# A minibinder on the helix and strand of a nickel-responsive regulator

The binder covers a surface of the putative nickel-responsive regulator where a helix lies beside a strand. The target's helix presents Thr71, Leu75 and His79, with Arg82 and Arg83 beyond them, and faces the binder's first helix. The strand, from Met86 to His92, faces the binder's third helix. All structures and binding effects described here come from prediction, not experiment.

Target sequence: MEKITRIGVSLEPDLLKKFDRLIEKKGYANRSKAVRDLIRKALVTETYEKGDKQVYGTITMVYDHHVGGVTDKLLRYQHDYRRNIMTTSHVHIDHKNCLEVVVVKGKAKSIKEMADKIASVRGVRHGELSITGLE

Starting binder: DNKKLEIFIDLYYEIRRIGDRLIRKGDKKGLKKLIKITIKIIIKASKILKKEEFSEEDQIRFQNKINDLAQFVPYMEYYLQ

Here is the predicted structure of the unmutated complex.
Amino acid sequence: MEKITRIGVSLEPDLLKKFDRLIEKKGYANRSKAVRDLIRKALVTETYEKGDKQVYGTITMVYDHHVGGVTDKLLRYQHDYRRNIMTTSHVHIDHKNCLEVVVVKGKAKSIKEMADKIASVRGVRHGELSITGLE
Amino acid sequence: DNKKLEIFIDLYYEIRRIGDRLIRKGDKKGLKKLIKITIKIIIKASKILKKEEFSEEDQIRFQNKINDLAQFVPYMEYYLQ
């Protein structure tokens, strides 16, 4: 583990109280862990906004496979972006609905483009992109 | 980029498309046939991965896609019930 640097932070009392309630609700053991995670999330978001950095992520979708053409379109987009796809998991929710998670890597712009195309397909109820990095 | 890996990736997506079409049509006979073919393809792909030399990146890509196709087998079997 790297050497930890301590810092002091001045916050308004009401803001700090709200932050403490939030991190408790989310199950954080302490402020330091919560602050580190917020900082890492902000750095990943900056990479996303630039659009040229390599990131990792997931695209989560729910679709009705009985909707005509939905799977053909989804598979066409996935094949087009196959270099960005690490693995895919697909699970029956019920006889009609599928939950599919596509694990992706690549430039943030490319991953967002793929997610937007997937989300636009008729029959897809959800197309959620989540981005993360290695830091 | 290995030619065999790219052929397998193309085949994966084609099997997914055919399987989905057979499921939508309720074609259980066709689906059973596709499952048997798919299992043979998985076995052959696994042997290729073991016997041939691939970069670390291509080996990971190949193994992940084999696993993805292997997961599709029980997915198709669900619709034979």

Each step mutates the parent sequence, meaning the best design so far. Mutated residues belong to the binder, and the residues they touch belong to the target.

## His90 and the edges of the site

Step 1. The binder's Asp1 has no steady contact, and Phe72 packs against the target's His90. Do D1M and F72W reduce predicted affinity?

Result: No, predicted affinity increases, and this design becomes the parent sequence. Met1 rests on Arg83, while Trp72 only grazes His90. The binder's Arg61 gains packing and a backbone hydrogen bond at Arg83, and its Arg16 a hydrogen bond to His90. These additions may explain the gain, but neither mutation can be credited alone.

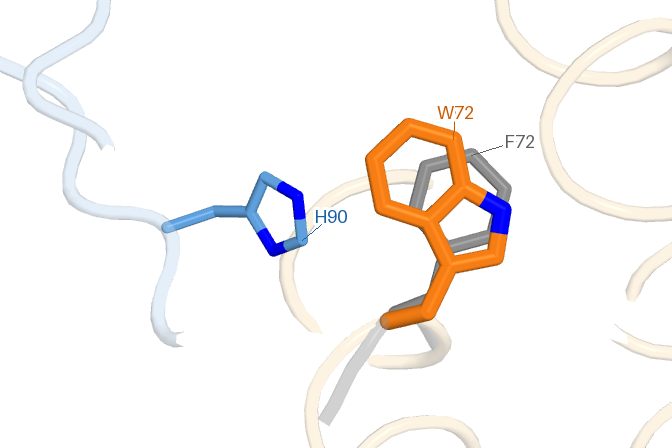
F72W beside the target's His90, with the old side chain gray, the new one orange and target residues blue. Dashes in these pictures mark polar contacts in a single prediction; only those that persist from model to model count as bonds in the text.

Step 2. Asp20, in the first helix, lies against Thr71. Does D20R give better predicted affinity than the parent sequence has?

Result: No, it is poorer. Arg20 keeps Thr71, hydrogen-bonds to Tyr63 and forms a salt bridge with Glu100, so the contacts do not explain the loss. It may compete with the binder's Arg16, which already pairs with Glu100.

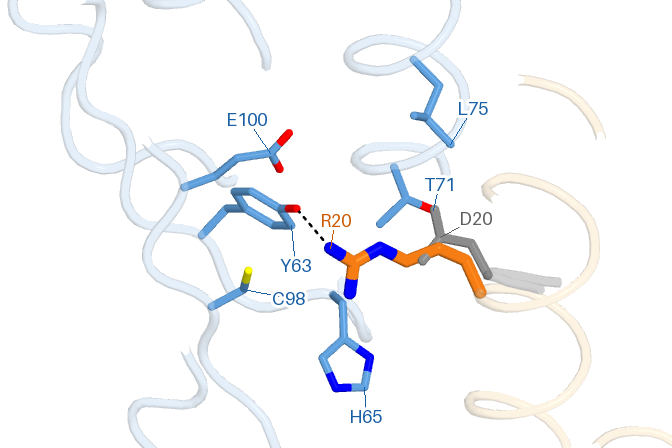
D20R with the target's Tyr63, Thr71 and Glu100.

Step 3. Tyr79, late in the third helix, packs against His65, His92 and His95, and hydrogen-bonds to His65 and the His95 backbone. Does Y79R help or harm modelled binding?

Result: It harms it. Arg79 only brushes His65 and His92, and the binder's Arg16 loses hold of His90. A flat ring with a hydroxyl probably fits this histidine cluster better than a flexible, charged chain.

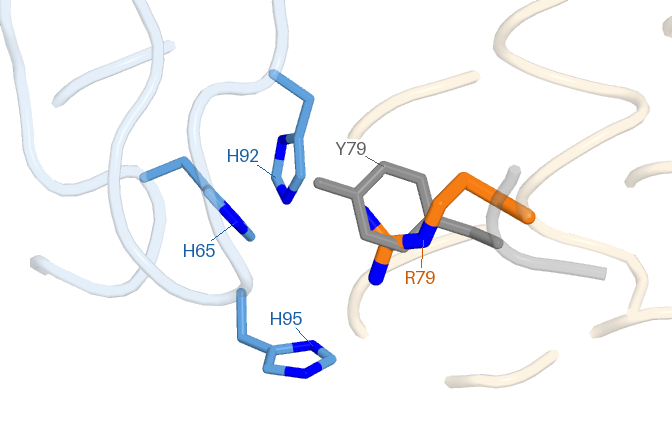
Y79R among the target's His65, His92 and His95.

## The middle of the helix and strand

Step 4. Tyr13 lies across Leu75, Gln78 and His79. Arg16 touches Leu75, hydrogen-bonds to His90 and pairs with Glu100. Are Y13K and R16K expected to make the binder stick better?

Result: No, predicted binding is far worse, and the binder cannot be placed reliably. Lysine offers neither tyrosine's broad ring nor arginine's spread of hydrogen-bond donors, and either loss could matter.

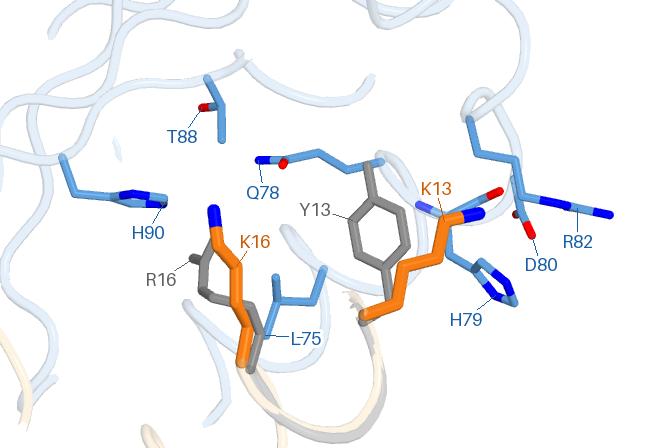
Y13K and R16K laid onto the parent's pose, near the target's Leu75, His79 and His90.

Step 5. Tyr12 just skims Thr88 and His90. Asp68 sits on Thr87 and Thr88, hydrogen-bonding to Thr87 and the Thr88 backbone. Do Y12S and D68N hurt predicted binding?

Result: Yes, severely, leaving no trustworthy model of the complex. Asparagine swaps one of aspartate's acceptor oxygens for a donor, which could upset the bonds to the strand. Serine also removes much bulk, so the cause remains uncertain.

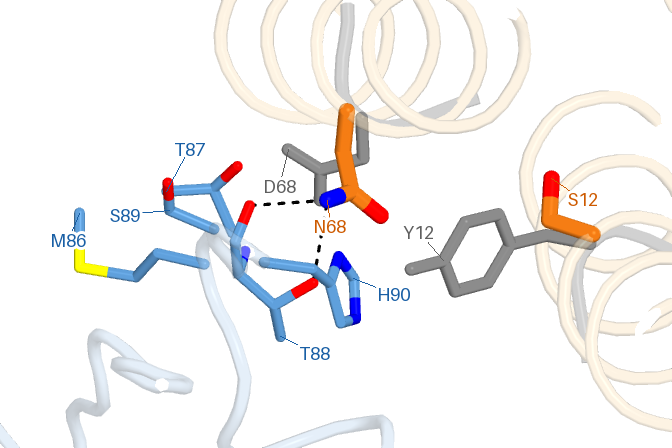
D68N and Y12S by the target's strand from Met86 to His90.

Step 6. Arg16 links Leu75, His90 and Glu100, while Tyr75 packs against His90, His92 and Cys98 and bonds to His92 through its own backbone. Do R16W and Y75D reduce computed affinity?

Result: Yes, it falls sharply, and the binder's position becomes uncertain. Tryptophan cannot form the salt bridge, and aspartate puts a charge where a ring was packed. Either could be responsible.

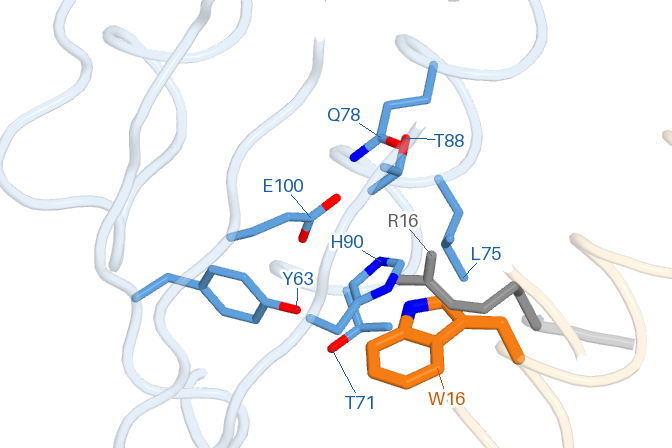
R16W with the target's Leu75, His90 and Glu100.

Step 7. Tyr12 lightly touches Thr88 and His90, and Tyr75 covers His90, His92 and Cys98. Do Y12L and Y75M give better predicted affinity?

Result: No, it is much poorer, with no dependable placement on the target. Both replacements are hydrophobic, which suggests that a greasy chain cannot stand in for at least one of these rings.

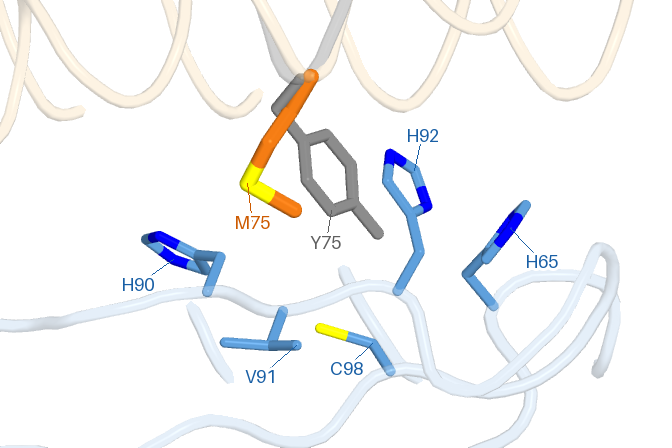
Y75M laid onto the parent's pose, near the target's His90, His92 and Cys98.

Step 8. Arg17 grazes Asp72 and Leu75, while Tyr75 lies on His90, His92 and Cys98. Do R17M and Y75H help or harm modelled binding?

Result: Neither, really, so the parent sequence stays. Met17 packs against Leu75 and Arg76. The binder's His75 keeps only His92, and its Arg16 loses His90. A smaller ring may suffice at position 75, or Met17 may offset a loss.

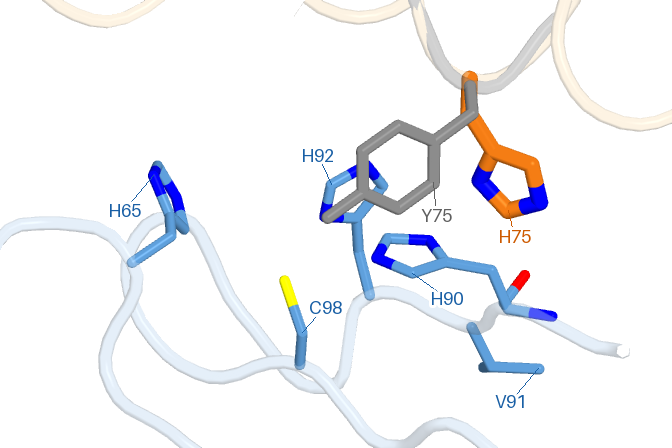
Y75H with the target's His90, His92 and Cys98.

Step 9. Tyr13 spans Leu75, Gln78 and His79, and Arg16 reaches Leu75, His90 and Glu100. Are Y13L and R16L expected to make the binder stick better?

Result: No, predicted binding is worse. Leu13 retains only His79 and Leu16 only Leu75. Leucine preserves some packing, but the reduced coverage and the lost bonds to His90 and Glu100 are likely costs.

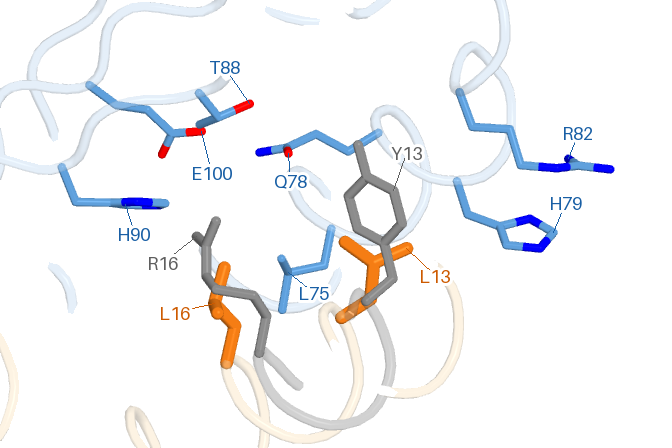
Y13L and R16L with the target's Leu75, His79, His90 and Glu100.

Step 10. Arg17 makes slight contact with Asp72 and Leu75, and Gln71 packs against and hydrogen-bonds to Ser89. Do R17F and Q71R hurt predicted binding?

Result: No, it is essentially unchanged, and neither is kept. Phe17 settles on Asp72, Leu75 and Arg76, while Arg71 bonds to Thr87 and the Thr88 backbone. One set of polar contacts with the strand seems to replace another.

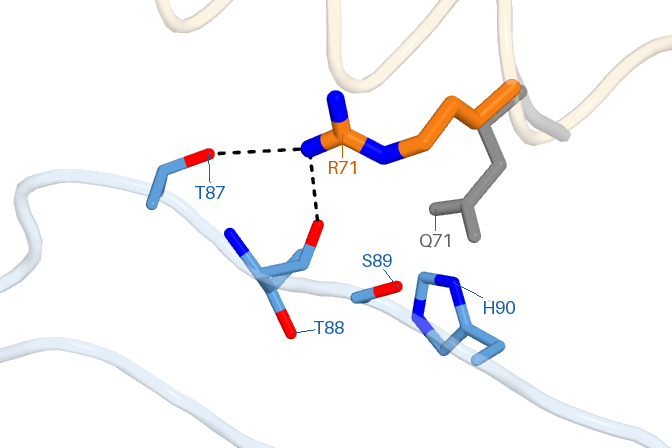
Q71R beside the target's Thr87, Thr88 and Ser89.

## From Arg83 along the strand

Step 11. Met1, at the binder's N-terminus, rests on Arg83. Does M1L reduce predicted affinity?

Result: No, it seems steady, and Met1 stays. Leu1 makes the same contact, suggesting that either nonpolar chain can lie along the arginine.

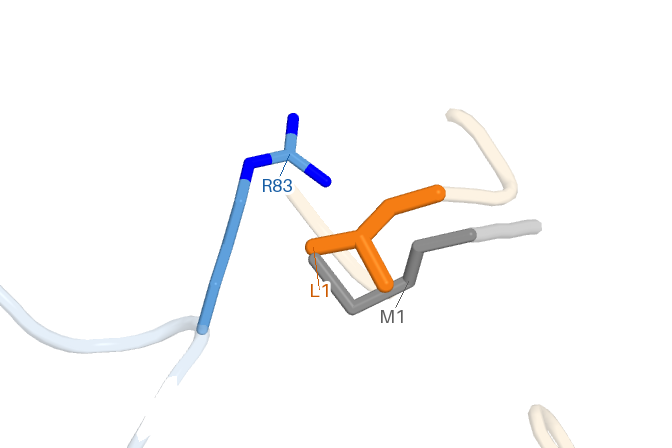
M1L beside the target's Arg83.

Step 12. Trp72, in the third helix, makes only glancing contact with His90. Does W72Q give better predicted affinity than the parent sequence has?

Result: Yes, and this design becomes the parent sequence. Gln72 hydrogen-bonds to His90, and the binder's Asp20 gains a bond to Thr71, though it also nears the like-charged Asp72. An amide probably suits the histidine's ring nitrogens better than a bulky aromatic does.

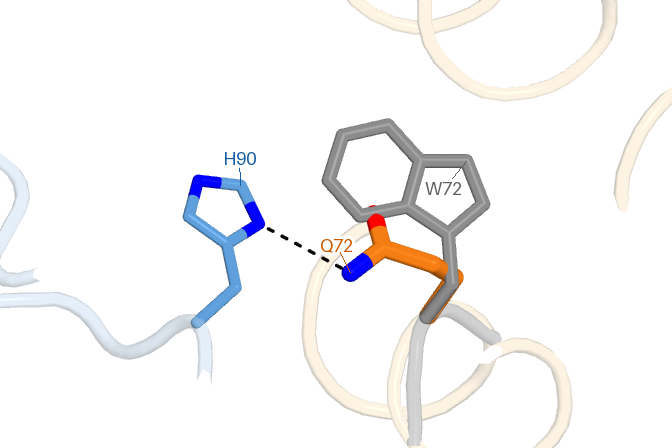
W72Q beside the target's His90.

Step 13. Asn64 hydrogen-bonds to the Met86 backbone and packs against Thr87. Does N64Q help or harm modelled binding?

Result: It harms it. Gln64 hardly reaches Met86, and the binder loses Glu57's salt bridge to Lys105 and Arg61's packing on Arg83. The extra methylene probably carries the amide out of line with the backbone.

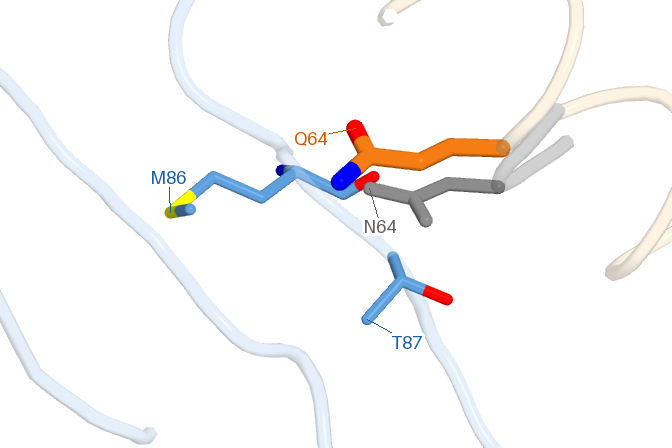
N64Q with the target's Met86 and Thr87.

Step 14. Gln72 hydrogen-bonds to His90. Is Q72F, which restores the starting residue, expected to make the binder stick better?

Result: No, predicted binding is far worse. Phe72 packs against His90 but cannot replace the hydrogen bond. Together with step 12, this suggests a preference for a polar partner here.

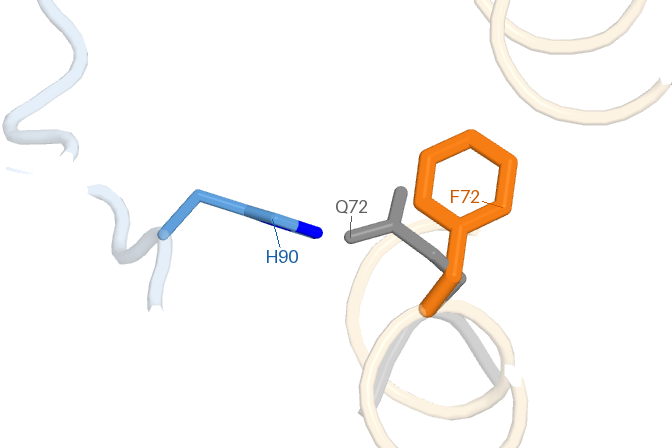
Q72F beside the target's His90.

Step 15. Leu49, in the second helix, has no lasting contact with the target. Does L49H hurt predicted binding?

Result: No, it stays about the same, and the mutation is not kept. His49 is also clear of the target, which probably explains the indifference.

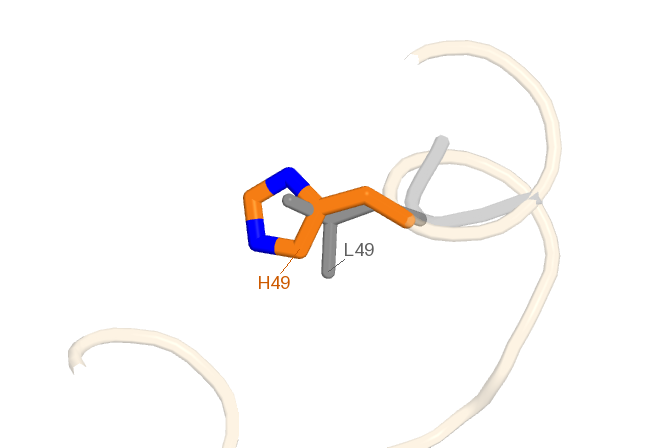
L49H, with no target residue near enough to draw.

Step 16. Arg61 packs against Arg83 and bonds to its backbone, despite the nearby positive charges of Arg83 and Lys105. Tyr78 lies on His92 and His95. Do R61D and Y78S reduce computed affinity?

Result: Yes, greatly. Asp61 forms a salt bridge with Lys105 but gives up Arg83, Ser78 makes no steady contact, and the binder's Tyr75 loses Cys98 and its backbone bond to His92. Better charge matching apparently cannot offset losses at both ends of the helix, though each mutation's share is unknown.

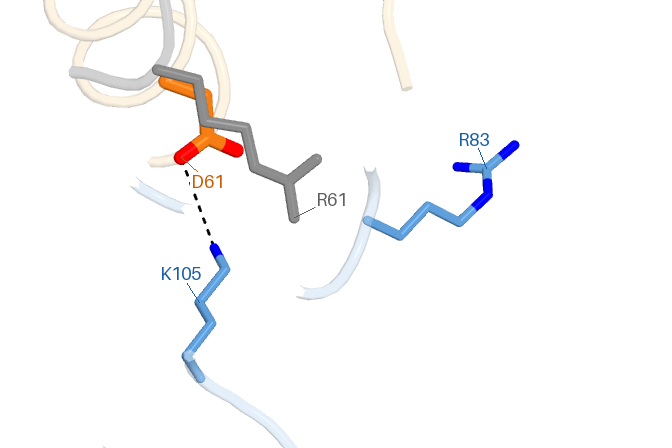
R61D with the target's Arg83 and Lys105.

## Around His79 and Thr88

Step 17. Tyr13 covers Leu75, Gln78 and His79. Does Y13F give better predicted affinity?

Result: No, it is about equal, so Tyr13 stays. Phe13 covers the same residues, suggesting that the ring does the work and the hydroxyl is dispensable.

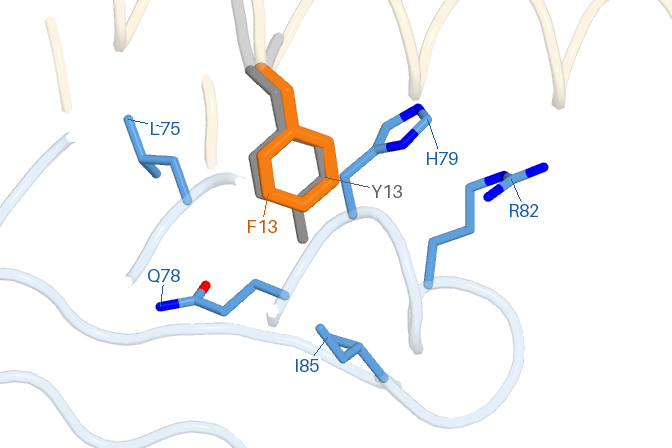
Y13F against the target's Leu75, Gln78 and His79.

Step 18. Met1 lies on Arg83, and Gln71 now hydrogen-bonds to the Thr88 backbone. Do M1Y and Q71L help or harm modelled binding?

Result: They harm it badly. Tyr1 finds no steady partner, Leu71 only brushes Thr88, and the binder's Arg61 loses Arg83. Leucine cannot bond to the strand as glutamine and arginine do, but the losses at Arg83 may matter as much.

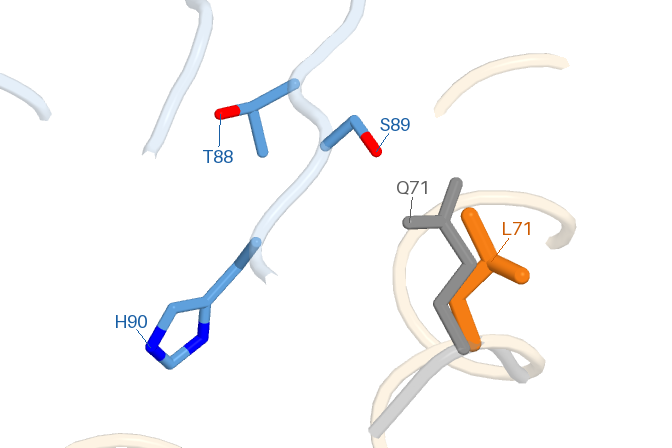
Q71L beside the target's Thr88, Ser89 and His90.

Step 19. Asp10 hydrogen-bonds to His79. Is D10Y expected to make the binder stick better?

Result: No, predicted binding stays roughly level, and the mutation is not kept. Tyr10 only skims His79, while the binder's Arg24 gains contact with His65. The lost bond may be minor, or compensated.

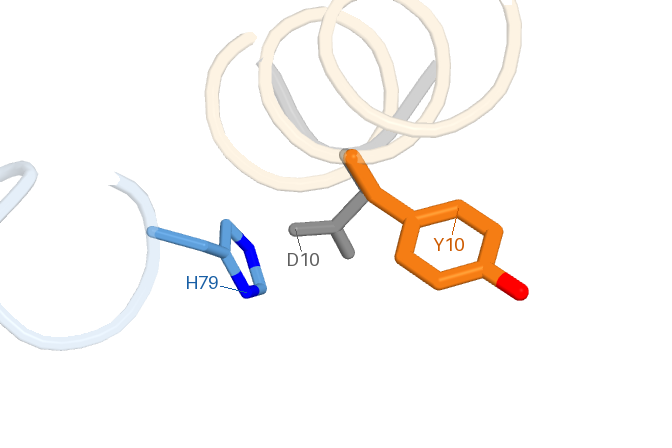
D10Y beside the target's His79.

## The whole interface

The best design comes from step 12 and differs from the start by D1M and F72Q. Its predicted binding is far better, and its interface is modelled with confidence.

Final binder: MNKKLEIFIDLYYEIRRIGDRLIRKGDKKGLKKLIKITIKIIIKASKILKKEEFSEEDQIRFQNKINDLAQQVPYMEYYLQ

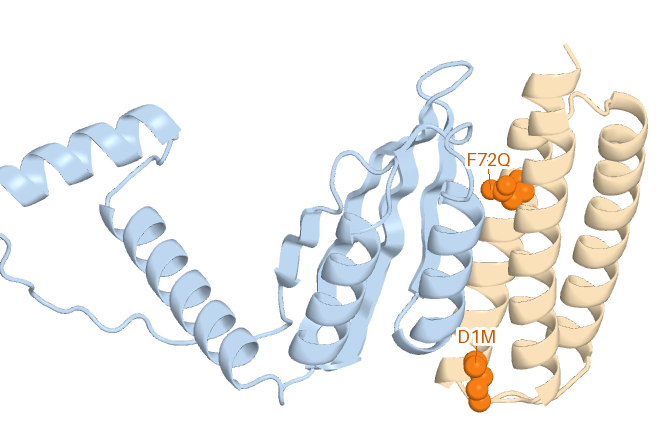
The final complex, with the target pale blue, the binder pale orange and side chains that differ from the start as orange spheres.

Along the target's strand, the predictions favor well-fitted polar side chains on the binder: Gln72 for His90, Asn64 for the Met86 backbone and, less certainly, Asp68 and a hydrogen-bond donor at 71 for Thr87 and Thr88. The target's histidine cluster appears to want rings, most clearly Tyr79, with paired mutations pointing the same way at 75 and 78.

Along the target's helix, they favor tyrosine or phenylalanine at binder position 13, Arg16 reaching across to His90 and Glu100, and methionine or leucine at 1 joining Arg61 against Arg83. Positions 10, 17 and 49 look tolerant. The predictions argue against an aromatic at 72, a longer amide at 64, arginine at 20 or 79, and giving up established packing and hydrogen bonds for a new salt bridge.